A nanobody against a Bacillales site-specific integrase, edit by edit

Our starting design is a 117-residue nanobody that sits against strands and loops near the N-terminus of its target, a site-specific integrase from Bacillales. The target sequence may be just one domain of that protein.

The target: MRSYSVEKTIRKNGEHSVVLVDEGLNIVEEVALFLQYLEGKGMALNTTESYCRGLKEYFTWLSREGLRFYEVNKRSMISFIDFIKSEDVGKKEEKSARTINKYLATVASFYRYYEGVVLTTFPLSS

The starting nanobody, numbered sequentially along the chain: QVQLVESGGGLVQAGDSLRLSCAASGRTSSLIKMGWFRQAPGKERERVASISVSDGKTDYADSVKGRFTISRDNAKRTLYLQMNTLKPEDTAVYYCAALDLFYELYWGQGTQVTVSS

Predicted starting complex, target first:
């Protein structure tokens, strides 16, 4: 039952950015590193903010499942899709296929970054 | 640097209301999110409520939804927690917390709230 928020911030170089914050007011470091990477490649703020909002949904789901981001498998991803769709009640707006696809693309981009940093399997599993 | 000072705690009876205040001083223009946390004896500190500085969006723990209201007076640099319909299980030390643009997390000293049955 953890909640996350997307917060606007300013980096040391004066550039506007966003950060994902957990309910204890701690920065979600793995998301911050990913967003810094995207910004370093020249991605616009509105796009990085969109990515951060998708990751907010994903990390909310991870918390609900008791999973860390490196513990997720293919069957878990189906559960995430169901989670996104199940939030379509009452005050929440109906999520379009475009929005769902954007969230999935964001998560895919997030994992692609971490696969490039070899975080998909920790060598300390012994 | 930011300093946070809570006030308004005390001893009240179940069903009473109480309002906590948190005066923020120093470099408060750099704050991005603030919140109230509480810790009862022998328990982990838990989030009670939080508010985003940029858009005023609030969030509450399930145990306090509908009874507590977080708000912020920008002009006075003060964070509030209105606590209605207090219960003995709300007894705790209440802390004000703030996160700034540089990802520094600041804490107040805490104020005791005791709710007797």
């Amino acid at each position: 039952m953890r909640s996350y928020s997307v917060e606007k911030t300013i980096r040391k170089n004066g550039e506007h950015s966003v950060v994902l914050v957990d309910e204890g007011l701690n920065i979600v470091e793995e998301v911050a590193l990913f967003l810094q990477y995207l910004e370093g490649k020249g991605m616009a703020l509105n796009t990085t903010e969109s990515y951060c909002r998708g990751l907010k949904e994903y990390f909310t789901w991870l918390s609900r499942e008791g999973l860390r981001f490196y513990e997720v498998n293919k069957r878990s991803m189906i559960s995430f899709i169901d989670f996104i769709k199940s939030e379509d009640v009452g005050k929440k707006e109906e999520k379009s296929a475009r929005t769902i696809n954007k969230y999935l693309a964001t998560v895919a981009s997030f994992y692609r970054y971490y696969e490039g940093v070899v975080l998909t399997t920790f060598p300390l599993s012994s | 640097q930011v300093q946070l000072v809570e006030s308004g705690g005390g001893l009240v009876q179940a069903g009473d209301s109480l309002r906590l205040s948190c005066a923020a001083s120093g470099r408060t223009s750099s704050l991005i999110k603030m919140g109230w946390f509480r810790q009862a004896p022998g328990k982990e500190r838990e989030r009670v409520a939080s508010i985003s500085v940029s858009d005023g969006k609030t969030d509450y723990a399930d145990s306090v939804k509908g009874r507590f209201t977080i708000s912020r007076d920008n002009a006075k640099r003060t964070l509030y927690l209105q606590m209605n319909t207090l219960k003995p299980e709300d007894t705790a030390v209440y802390y004000c917390a703030a996160l700034d643009l540089f990802y520094e997390l600041y804490w107040g000293q805490g104020t005791q709230v005791t709710v007797s049955s």

The binder's CDR3 rests on a hydrophobic patch of the target formed by V19, V21, L25 and I27, and reaches across to T9 and I10. In CDR1, K33 makes a salt bridge with target E7, hydrogen-bonds to S5 and leans on L25. From the framework, F37 lies against target E23, G24 and L25, while R47 pairs with E23. The structures and outcomes here are all model predictions, and experiments might show otherwise.

We begin with L99F. In every mutant, the edited residues are the binder's and the residues they contact are the target's. L99, in CDR3, nestles against V21 and L25. The predicted consequence is greatly weakened binding. The mutant has no reliable placement on the target, perhaps because a rigid aromatic ring cannot fit the space that leucine fills.

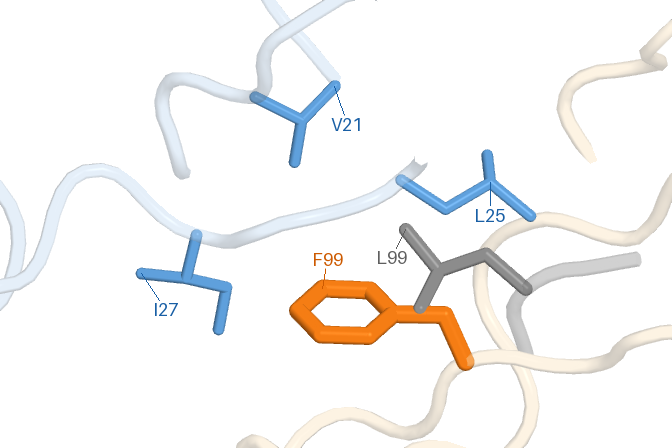
L99F beside target V21, L25 and I27, with the old side chain in gray, the new one in orange and target residues in blue. These views use one predicted model apiece and draw its polar contacts as dashes; the text counts only contacts that most of the models share.

L99T replaces the same leucine, over V21 and L25, with a small polar residue. In the model, this change seems to hurt. Again the binding mode is uncertain. Threonine is shorter and branches near the backbone, so it probably covers the patch less well.

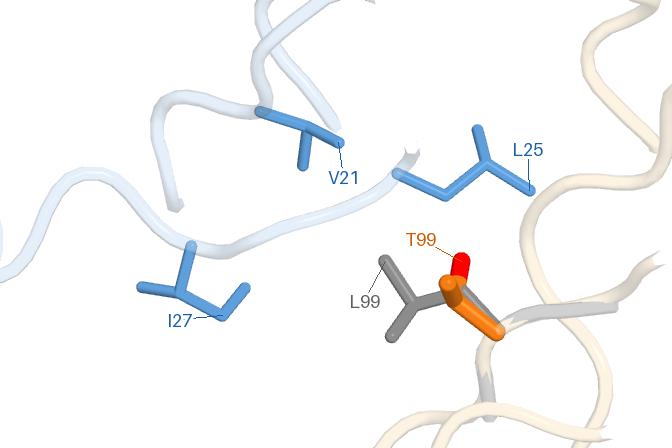
L99T laid onto the earlier pose, near target V21, L25 and I27.

D59R/L99P combines that position with CDR2, where D59 hydrogen-bonds to S3. The pair makes predicted binding weaker, and no dependable pose emerges. Proline constrains the backbone and arginine reverses a charge, so either could be responsible.

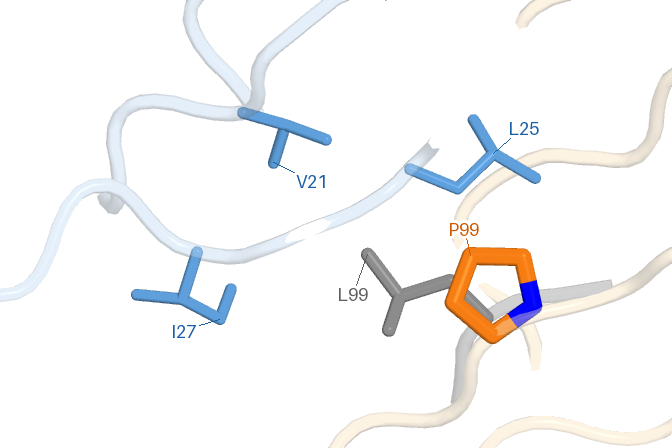
L99P laid onto the earlier pose, near target V21, L25 and I27.

Also in CDR2, S52M replaces a serine that hydrogen-bonds to E7. As a result, much of the predicted affinity is lost. The nanobody no longer settles in a clear position. Methionine has no hydroxyl to offer the carboxylate, and its length may crowd the neighboring salt bridge.

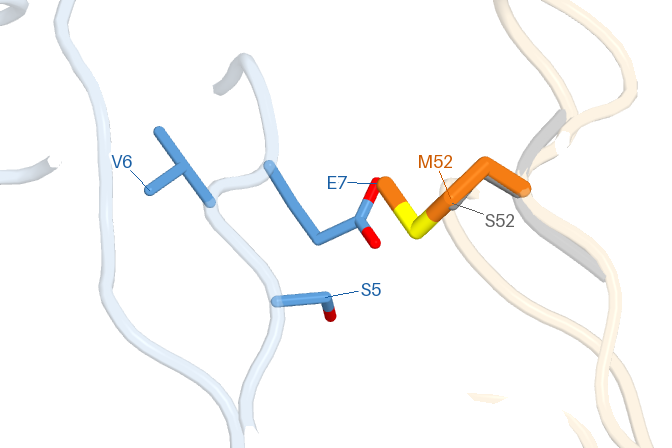
S52M laid onto the earlier pose, near target S5, V6 and E7.

Now we try L105W, at a CDR3 leucine that touches L25. Binding to the target drops, per the model. There is no trustworthy pose to inspect, but tryptophan may simply be too large for this spot beside the target's loop.

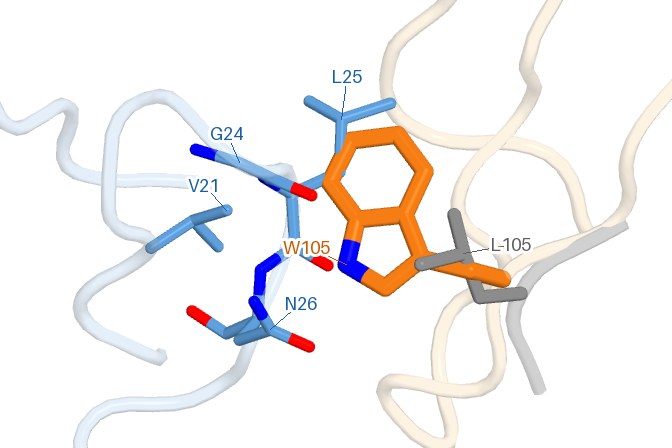
L105W laid onto the earlier pose, near target V21, G24, L25 and N26.

A97, at the base of CDR3, only grazes L25. When A97N is introduced into the running best, still the starting design, predicted binding is severely weakened. The placement becomes uncertain. A larger, polar amide plausibly sits poorly in a tight space next to a leucine.

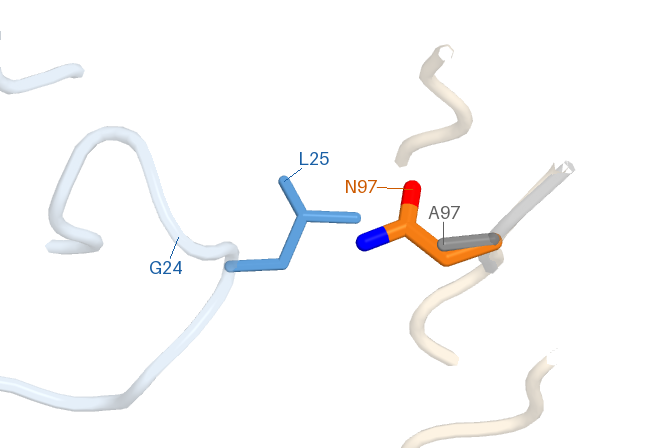
A97N laid onto the earlier pose, near target G24 and L25.

S30I/L105T changes a CDR1 serine with no lasting target contact, along with the leucine that touches L25. The predicted consequence is strengthened binding, and this becomes the running best. T105 hydrogen-bonds to the backbone of L25, while I30 stays clear of the target and the salt bridge from R47 to E23 disappears. The new hydrogen bond is an appealing explanation, since threonine can serve a backbone group that leucine cannot, but the two edits share the credit.

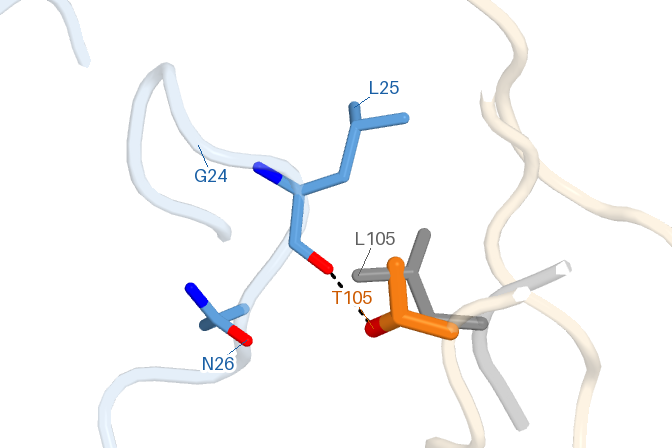
L105T beside target G24, L25 and N26.

F102Y adds a hydroxyl to a CDR3 ring that has no regular contact with the target. In the model, the change seems to help, so we carry it forward with S30I/L105T. Y102 makes no persistent contact either, and the interface does not explain the gain.

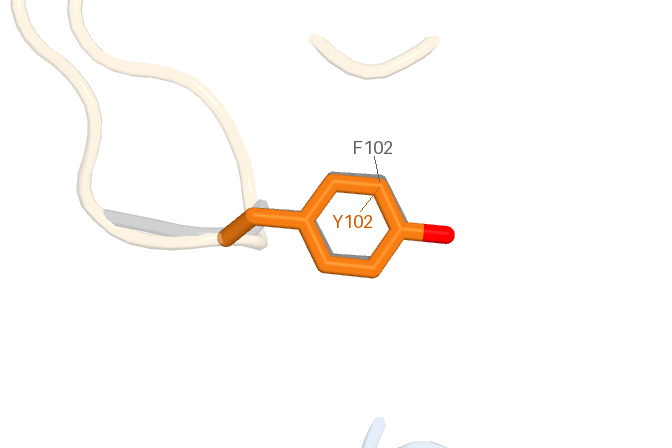
F102Y, with no target residue close enough to be drawn.

Next comes I32V/S54Y. I32, in CDR1, brushes E7, K8 and V19, and S54, in CDR2, brushes K8. Together the edits make predicted binding much weaker. Yet contacts appear: V32 meets T9, Y54 lies on K8 and I10, L101 presses on I10, and Y103 hydrogen-bonds to Q36. Even a close approach between like charges, binder K57 and target K56, goes away. None of this accounts for the loss, which reminds us that extra contacts need not mean a better design.

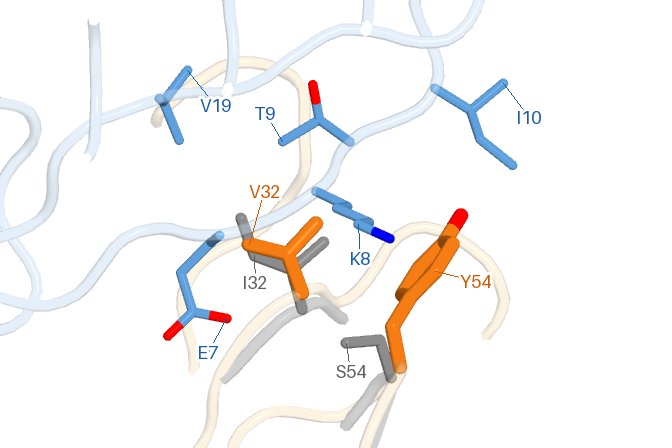
I32V/S54Y beside target E7, K8, T9, I10 and V19.

S54T/L99S alters the serine at the edge of K8 and the leucine on V21 and L25. As a result, predicted affinity falls steeply, and the mutant finds no convincing pose. We cannot separate the edits, though losing the leucine's hydrophobic cover would fit the earlier results at position 99.

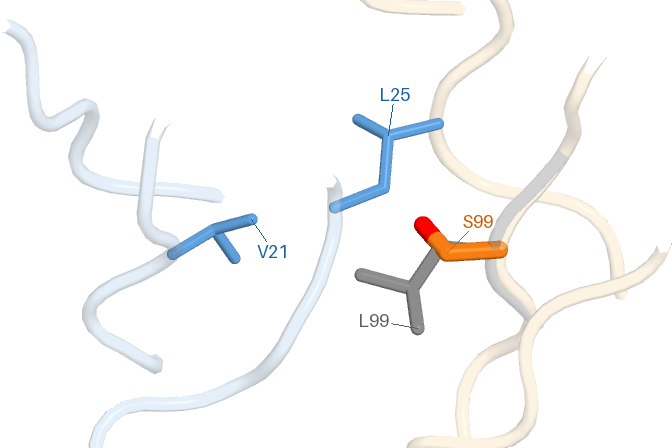
L99S laid onto the earlier pose, near target V21 and L25.

We try Y103H, at the CDR3 tyrosine that spans V19 and I27. Binding drops, per the model. Histidine keeps I27 but gives up V19, and L99 loses its packing on L25. The smaller, more polar ring probably covers too little of the patch and lets its neighbor shift.

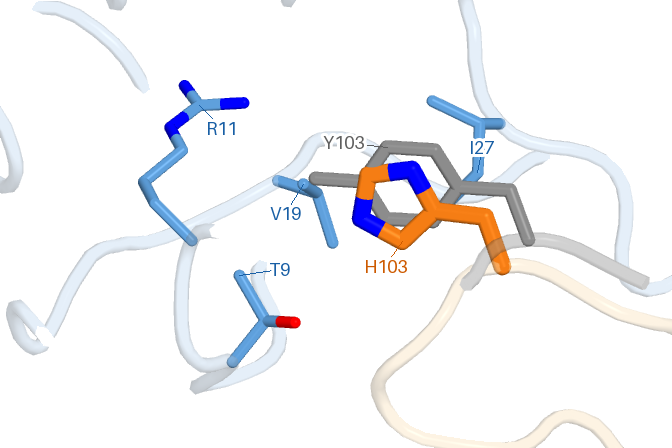
Y103H beside target T9, R11, V19 and I27.

D59L swaps the aspartate bonded to S3 for a hydrophobic residue. When it is introduced into the running best, predicted binding is weakened. L59 only skims S5, R47 takes over the hydrogen bond to S3, and binder K57 moves away from target K56. Leucine may be a poor match for these polar surroundings, where it finds little to bury itself against.

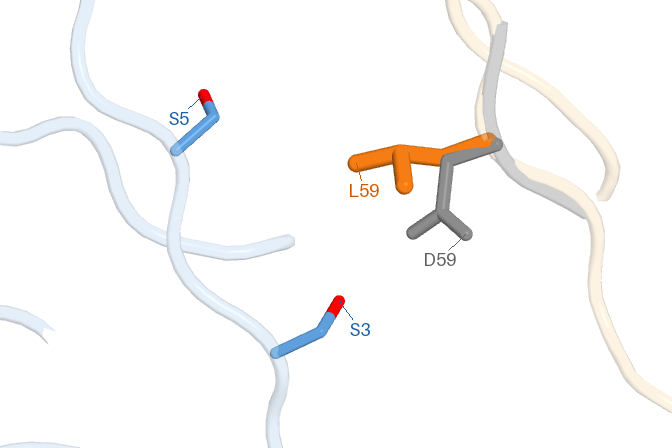
D59L beside target S3 and S5.

I30S/S52G restores the original serine at a position still without a firm contact, and removes the hydroxyl bonded to E7. The predicted consequence is greatly weakened binding. Neither new residue holds on to the target, although L101 gains packing on I10. Losing the bond to E7 would agree with what we saw for S52M, but the reversal at position 30 may contribute too.

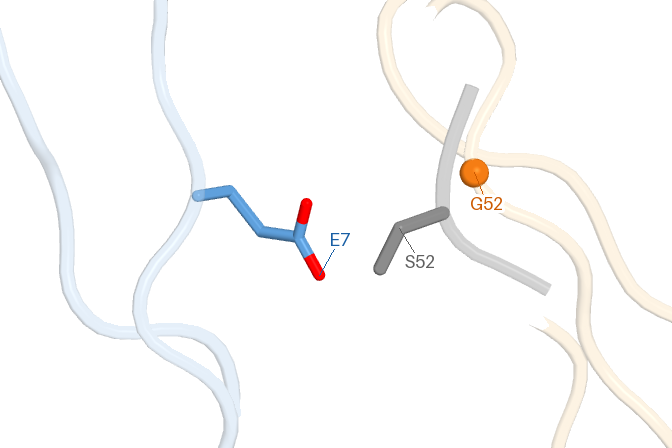
S52G beside target E7.

L101N replaces a CDR3 leucine that, in the running best, has only glancing contact with T9 and I10. In the model, this change seems to help, and it joins the running best. N101 hydrogen-bonds to the backbone of I10. Elsewhere, I32 settles against E7 and T9 and L99 reaches I27, while D59 lets go of S3. An amide suits the exposed backbone of a strand, and this anchor probably seats the loop better than a loosely placed leucine does.

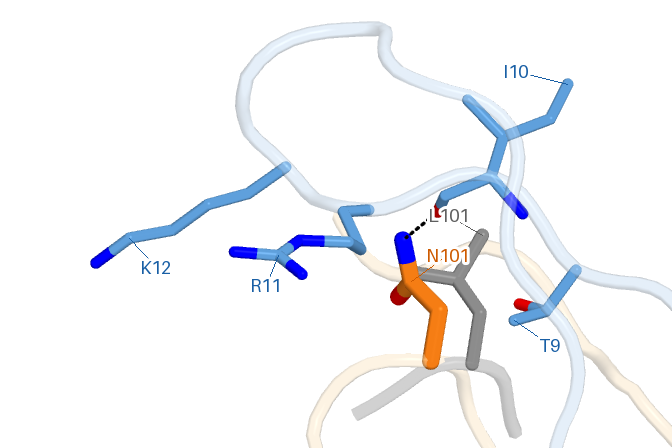
L101N beside target T9, I10, R11 and K12.

T105F replaces a threonine that by now touches L25 and hydrogen-bonds to both its backbone and N26. The edit makes predicted binding far weaker, leaving no well-defined pose. Phenylalanine can make neither bond, and, as with tryptophan here, its bulk is a likely problem.

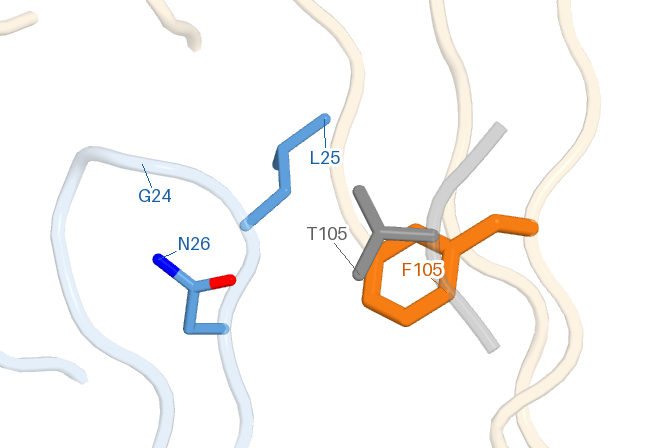
T105F laid onto the earlier pose, near target G24, L25 and N26.

I32L moves the branch in a side chain that rests on E7 and T9. As a result, predicted affinity is neither appreciably gained nor lost, and we keep isoleucine. L32 retains the packing on T9 but not on E7, suggesting some latitude in shape here.

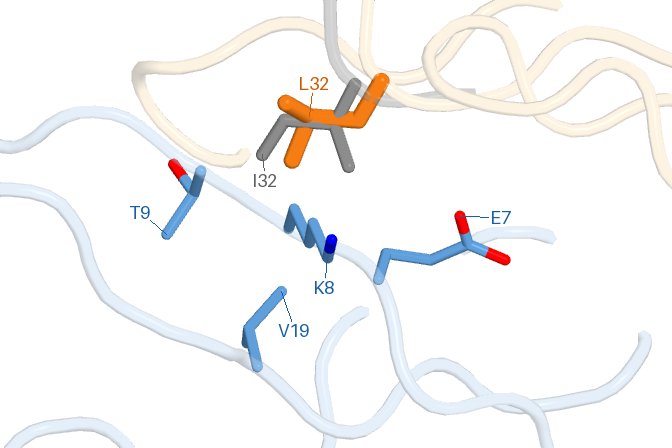
I32L beside target E7, K8, T9 and V19.

We try A97M, at the alanine just within reach of L25. Binding drops, per the model. Methionine does pack against L25, but L99 and T105 both lose their packing there, and T105 loses its backbone hydrogen bond. The longer side chain appears to displace better contacts. Taken with A97N, this points to a shortage of room.

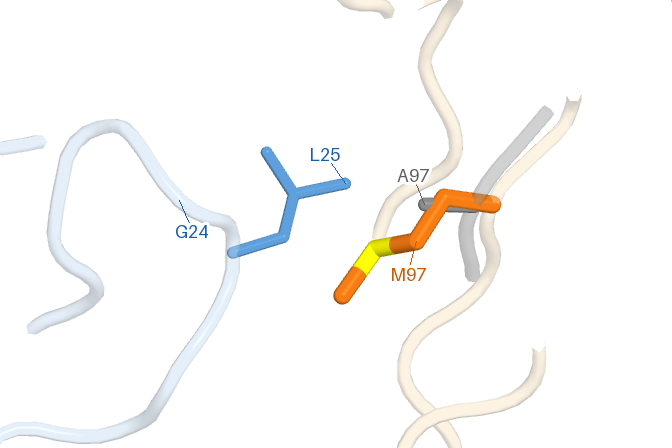
A97M beside target G24 and L25.

Y102 has by now come to rest against K12. When Y102H is introduced into the running best, predicted binding is left essentially unchanged, so tyrosine stays. Histidine also lies against K12, and either ring seems able to cover the lysine's side chain.

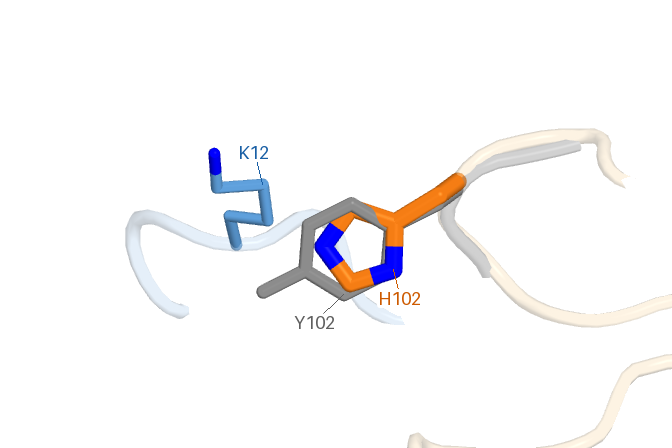
Y102H beside target K12.

The best design overall is therefore S30I/L101N/F102Y/L105T. It is predicted to bind far better than the start, with a confidently modelled interface in which I30 now touches I10 and R47 again pairs with E23.

Its sequence: QVQLVESGGGLVQAGDSLRLSCAASGRTSILIKMGWFRQAPGKERERVASISVSDGKTDYADSVKGRFTISRDNAKRTLYLQMNTLKPEDTAVYYCAALDNYYETYWGQGTQVTVSS

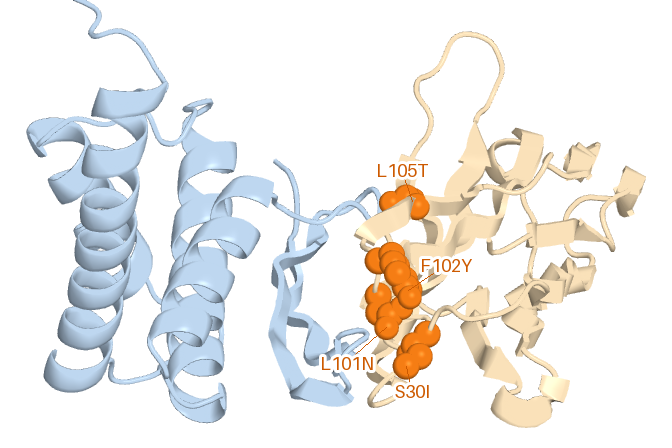
The whole final complex, with the target in pale blue, the binder in pale orange and the side chains that differ from the start as orange spheres.

So what does this target want? The predictions favor a closely fitted hydrophobic core, with binder L99 on target V21, L25 and I27, and binder Y103 on target V19 and I27. Around it, they favor compact polar side chains that reach the target's backbone: asparagine at 101 for I10, and threonine at 105 for L25, with a further bond to N26. Target E7 is best served by keeping the small hydroxyl of binder S52. Binder K33, F37 and R47 also support the modelled interface, though they are never varied.

There is more freedom at binder position 32, where isoleucine and leucine fare alike, and at 102, where histidine matches tyrosine. The predictions argue against replacing L99, growing beyond alanine at 97, putting a bulky ring at 105, trading Y103 for histidine or putting leucine at 59. Above all, they favor leaving room around target L25, where one added contact can cost several others.